Student: The target is 3-deoxy-D-manno-octulosonate 8-phosphate phosphatase.

Target sequence: MGNFKEDIARVRVIVLDVDGVMTDGGIIVTPEGEFIRKFHAKDGYALSYAMKRGYHVAIITGGRGRSLTVRFEMLGVEHVYTNCFHKIDALHELMQKLDVQAEEILYMGDDIPDIEPMLHVGMPVCPADAATEVVEVSRYVSQFKGGEGCVRDVVEQVMRARGDWYKPGDKAVAVTVASR

Starting binder: PTREEVVREARAFIAELRARIRAPGDDPDEIRAYYLRFIRFHNDNARRFTANDPELRRLKSEVLRLMRALRAQ

The predicted pose of the binder on its target:
Amino acid sequence: MGNFKEDIARVRVIVLDVDGVMTDGGIIVTPEGEFIRKFHAKDGYALSYAMKRGYHVAIITGGRGRSLTVRFEMLGVEHVYTNCFHKIDALHELMQKLDVQAEEILYMGDDIPDIEPMLHVGMPVCPADAATEVVEVSRYVSQFKGGEGCVRDVVEQVMRARGDWYKPGDKAVAVTVASR
Amino acid sequence: PTREEVVREARAFIAELRARIRAPGDDPDEIRAYYLRFIRFHNDNARRFTANDPELRRLKSEVLRLMRALRAQ
């Protein structure tokens, strides 16, 4: 294994759980059966920027609901696996599709179902309020909680390690307000 | 820092947490500060906290256990 700085610079694919990572884990369930989630605008910008700079972004979640499909359609995320009961299967399918190795993958998870896929990637990471068992297997622990910008923190770390993040003089990446 | 320095620092942090658990008081800001110290220490030494180092993995697990105990007060 190389050092952390070298290993994070190998990342080409950013795989994210949703609830407890992109959200604080709260879900409002309506009488009509809708699952309402609050996403963080800084996460949305970071993911859009990463994709424009050639990174792959994928979602692997056990969750469901229209809020997921609307959010990720607006962001332009092409690899979305919802209602997953065995997240490792989705991860292996993604790896085959993209022809990438474990060392090229960052996986951000927060709870017990994330442990197995996190053990199969080169850069397992988690938010500050992840389950103890998830923190145990993480190579990096964001100081931000789920839904409070931990995704932005990690994406920025990955992109800065390769010199791909915004620098003074770069043209701004266009992102619609709704996709933030 | 060398591996030996990281081990020594982890053990010192564990000793500090154990002493804090025995002390009176329950300040959420202090508890958060301990956790932020752990995060910074862990991330600064991320290459050391791998599956290939059983001693450091055990020390990490103990810190996490003590942090959980401190929050439960």

All structures and effects here come from computation, not from experiment.

What does I39Y/N43I/S61R do to the binder?

Tutor: Binder I39 rests on target V141, N43 meets target Y140 and hydrogen-bonds to the V141 backbone, and S61 bonds to target E136. The mutant ranks far worse than the start, which remains our reference. No reliable pose emerges. Crowding by tyrosine or isoleucine's inability to replace the hydrogen bond may contribute.

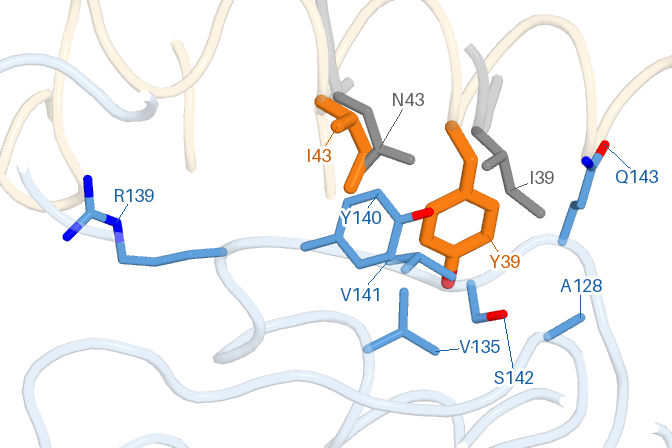
I39Y/N43I overlaid on the starting pose near target Y140 and V141, with old side chains gray, new ones orange and target residues blue. Throughout, dashed lines are the polar contacts of just the one model drawn; only those that persist from model to model count as bonds in the text.

Student: What about F38L/S61L/R68T?

Tutor: F38 touches target V135, while S61 and R68 hydrogen-bond to target E136 and T132. The predicted effect is strongly negative. The binder cannot be placed with confidence, so the cause stays open.

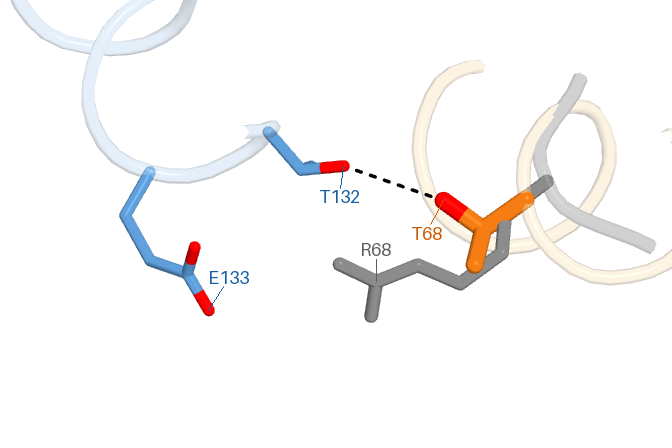
R68T beside target T132 and E133.

Student: And R47D/R68N?

Tutor: R47 only grazes target N3 and F4, and R68 lies against target T132 as well as bonding to it. This pair is expected to help greatly and becomes the reference. D47 nestles against N3 and F4 and hydrogen-bonds to the F4 backbone, while N68 keeps the T132 bond. A short carboxylate probably suits that backbone NH, though neither substitution is tested alone.

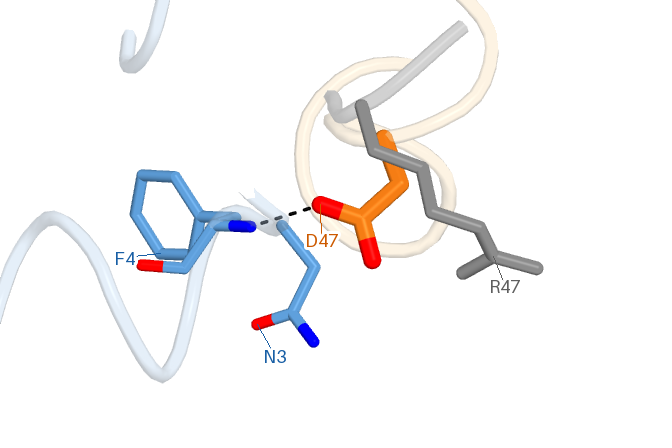
R47D beside target N3 and F4.

Student: How does T50Y/R57Y/L64W fare?

Tutor: T50 brushes target R139, R57 has no lasting partner, and L64 sits on target T132, V135 and E136. The mutant is far inferior by the score. Y50 gains contacts and W64 reaches target V141, but binder K60 loses its bonds to the target backbone at V135 and S138. The added bulk may shift helix 3.

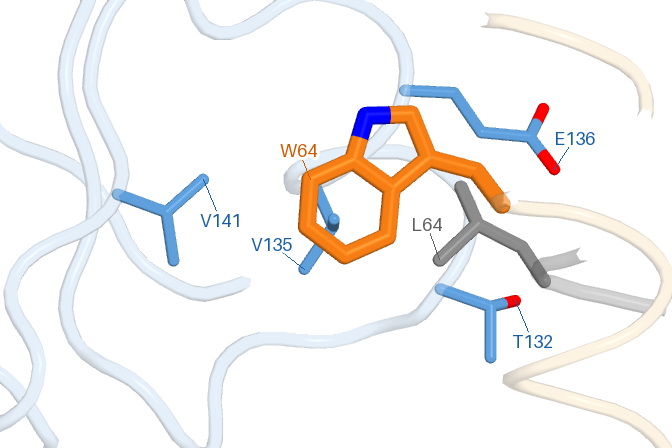
L64W among target T132, V135, E136 and V141.

Student: What happens with R40A/D47G/R57A?

Tutor: R40 hydrogen-bonds to target Q143, D47 holds the target's F4 backbone, and R57 is free. This ranks worse. A40 loses Q143, and G47 only skims target G2 and F4. Removing either polar side chain from helix 2 could explain it.

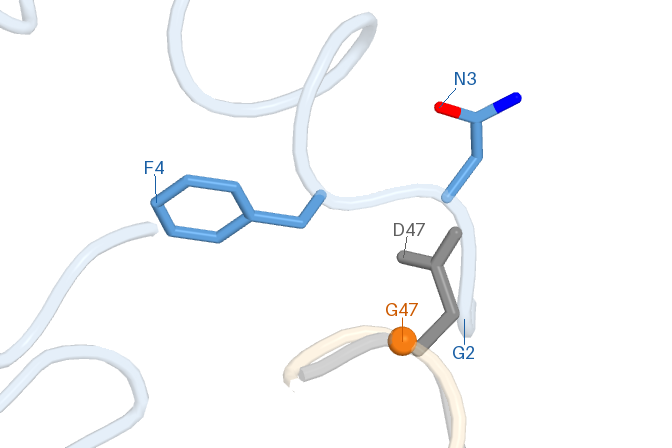
D47G near target G2, N3 and F4.

Student: And R40K/L64G/N68I?

Tutor: R40 and N68 bond to target Q143 and T132, and L64 covers the target helix around V135. The substitutions are predicted to destabilize the complex severely. K40 finds no steady partner, G64 hardly reaches T132, and I68 touches it without a hydrogen bond. Glycine plausibly leaves a gap and weakens helix 3.

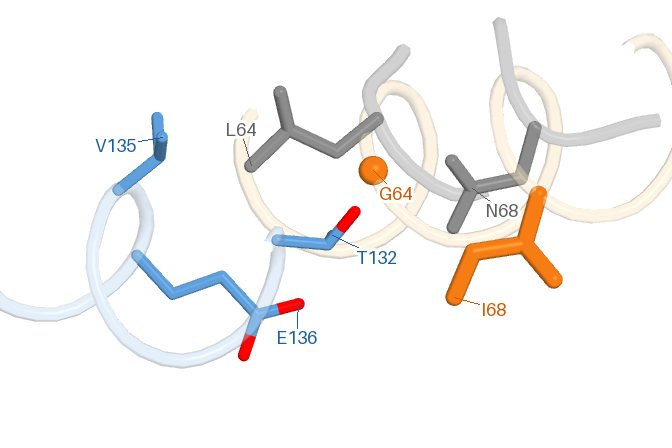
L64G/N68I opposite target T132, V135 and E136.

Student: What does I39K/H42R/N68T do?

Tutor: In the reference, I39 contacts target A128 and V141, H42 lightly meets target S138, R139 and V141, and N68 bonds to target T132. The mutant ranks far worse, with no dependable pose. Putting positive charges on a nonpolar patch and near R139 may be the trouble.

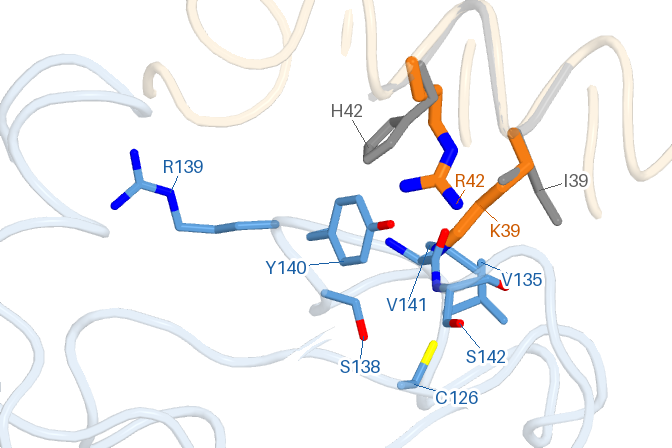
I39K/H42R overlaid on the reference pose near target S138, R139 and V141.

Student: How about Y35W/R57M/S61R?

Tutor: Y35 leans on target A128 and bonds to its backbone, R57 is unengaged, and S61 bonds to target E136. The predicted effect is positive, making this the reference. W35 keeps the backbone bond and lies against target V135, M57 grazes E136, and R61 forms a salt bridge with it. The larger ring and the charge pair are both plausible contributors. S61R also appears in the first mutant, so a poor combination need not condemn each member.

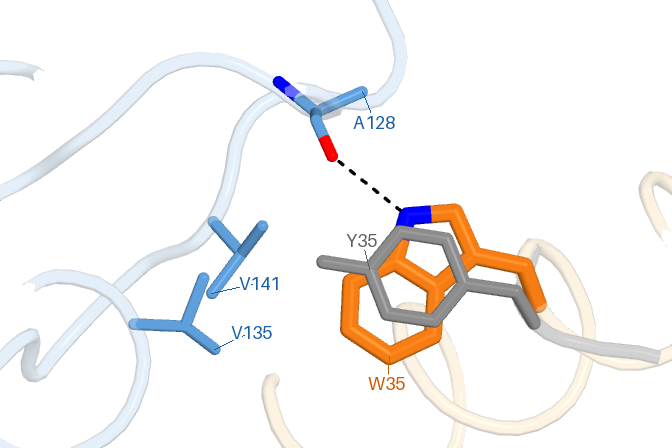
Y35W near target A128, V135 and V141.

Student: What about H42F/A46Q/P54R?

Tutor: H42 skims the target loop from S138 to V141, A46 touches target F4, and P54 has no stable contact. These are expected to hurt badly. F42 presses on the loop, Q46 still meets F4, and R54 stays free, so the contacts do not explain the drop.

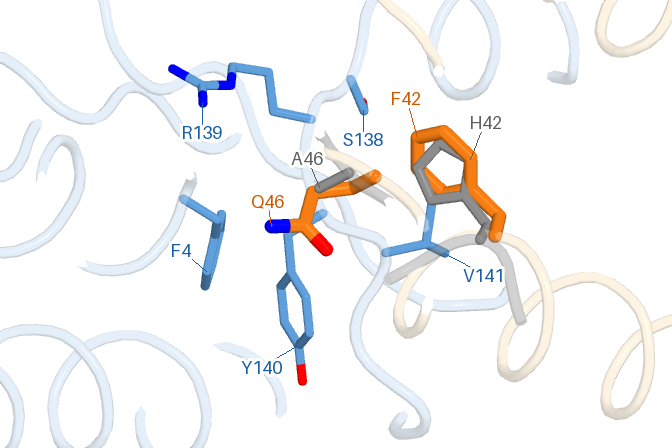
H42F/A46Q beside target F4 and S138 through V141.

Student: And I39L/R61Y/N68Y?

Tutor: I39 sits on target A128 and V141, R61 pairs with target E136, and N68 bonds to target T132. By the score this is far inferior, and its placement is uncertain. Tyrosine cannot keep the salt bridge, and leucine branches differently from isoleucine; either might matter.

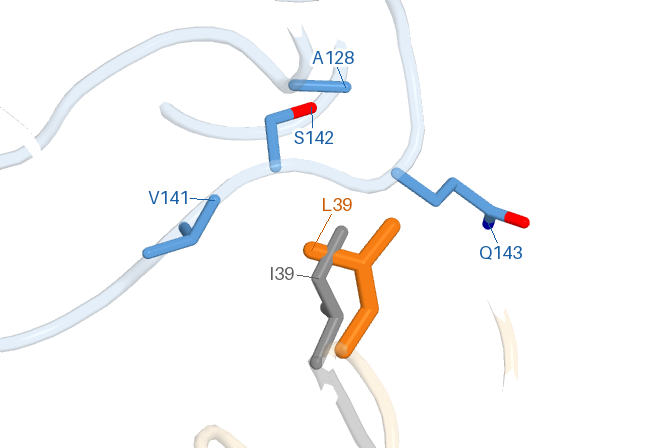
I39L near target A128 and V141.

Student: What comes of Y34F/K60L/N68K?

Tutor: Y34 has no steady partner, K60 hydrogen-bonds to the target backbone at V135, E136 and S138, and N68 bonds to target T132. The ranking is essentially unchanged, and the reference stays. L60 and K68 make only faint contact, but binder D47 gains a salt bridge with target R139, which may offset the lost bonds.

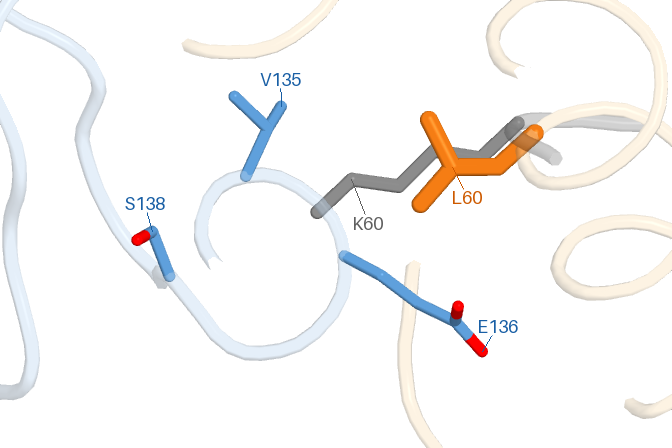
K60L beside target V135, E136 and S138.

Student: How does D47H/M57N compare?

Tutor: D47 touches target N3 and bonds to the F4 backbone, while M57 brushes target E136. The predicted effect is large and negative. H47 merely grazes target M1 and G2, N57 is unengaged, and binder A46 comes off F4. As with glycine here, losing aspartate's hold on the backbone is a likely cause.

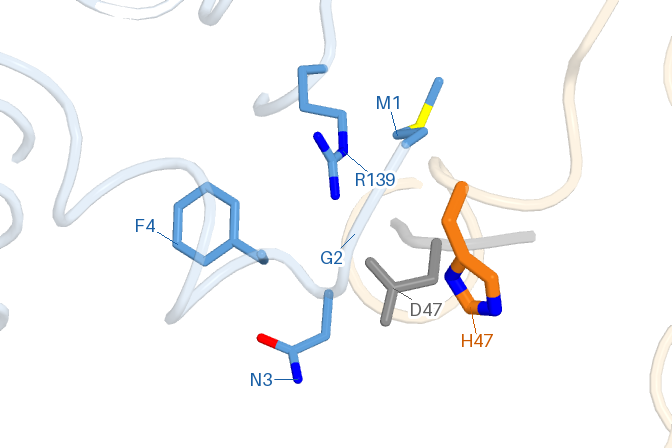
D47H near target M1 through F4 and R139.

Student: And T50R/K60L/N68K?

Tutor: T50 has no lasting contact, while K60 and N68 bond to the target's backbone and T132 as before. This ranks far worse. R50 bonds to the target's V137 backbone but sits against the positive R139, and binder W35 and A46 lose contacts. Since K60L/N68K is tolerated alongside Y34F, suspicion falls on T50R, perhaps through charge repulsion.

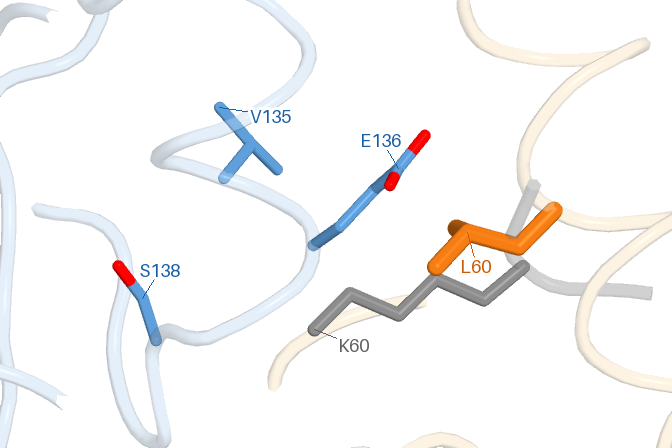
K60L with target V135, E136 and S138.

Student: What does D27T/R32D/Y34F do?

Tutor: None of these, D27 in a loop or R32 and Y34 in helix 2, steadily contacts the target in the reference. The mutant is predicted to stabilize the complex and becomes the reference. D32 forms a salt bridge with target K145, while T27 and F34 remain unengaged. The charge reversal is the likeliest reason, though it is not isolated.

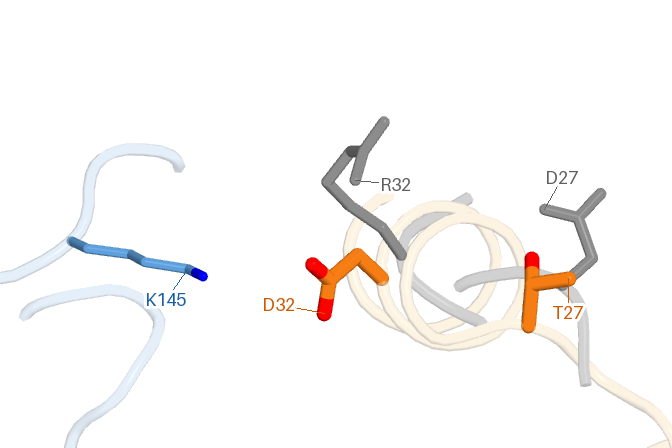
R32D and D27T with target K145.

Student: What about W35I/R61E/N68T?

Tutor: W35 engages target A128 and V135, R61 pairs with target E136, and N68 bonds to target T132. This is expected to hurt greatly. I35 loses the ring's contacts and E61 puts a negative charge against E136, both probably costly. T68 keeps the hydrogen bond.

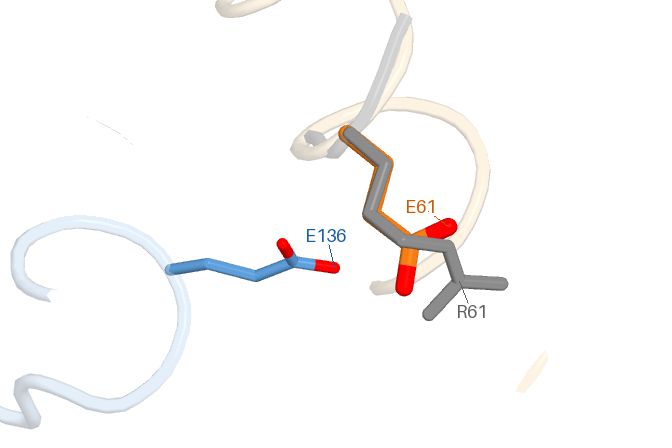
R61E beside target E136.

Student: Which design ranks best overall?

Tutor: The one carrying D27T/R32D/Y34F/Y35W/R47D/R57M/S61R/R68N. It ranks far better than the start, and its interface is predicted with confidence.

Its sequence: PTREEVVREARAFIAELRARIRAPGDTPDEIDAFWLRFIRFHNDNADRFTANDPELMRLKREVLRLMNALRAQ

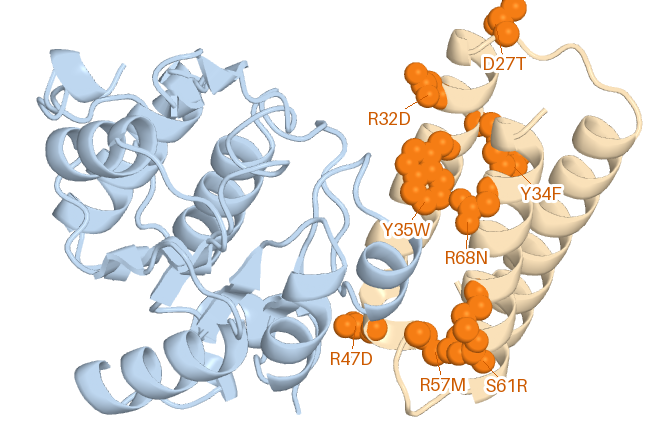
The whole final complex, with the target pale blue, the binder pale orange and side chains that differ from the start as orange spheres.

Student: What does this target want from a binder?

Tutor: The predictions favor a nonpolar center on helices 2 and 3: W35, I39 and L64 over target A128, V135 and V141, with a small A46 against target F4. Around it they favor hydrogen bonds from W35, N43 and D47 to the target backbone, and from N68 to target T132. K60 also bonds to the backbone, though it appears replaceable in one combination. Charges do best when complementary, with an acid at binder position 32 for target K145 and a base at 61 for target E136.

The predictions disfavor mutants that put like charges near target E136 or R139, replace binder I39 or D47, change the size of L64 drastically, or add bulk at binder positions 42, 46 and 50. Because the substitutions come in groups, each of these preferences remains an inference.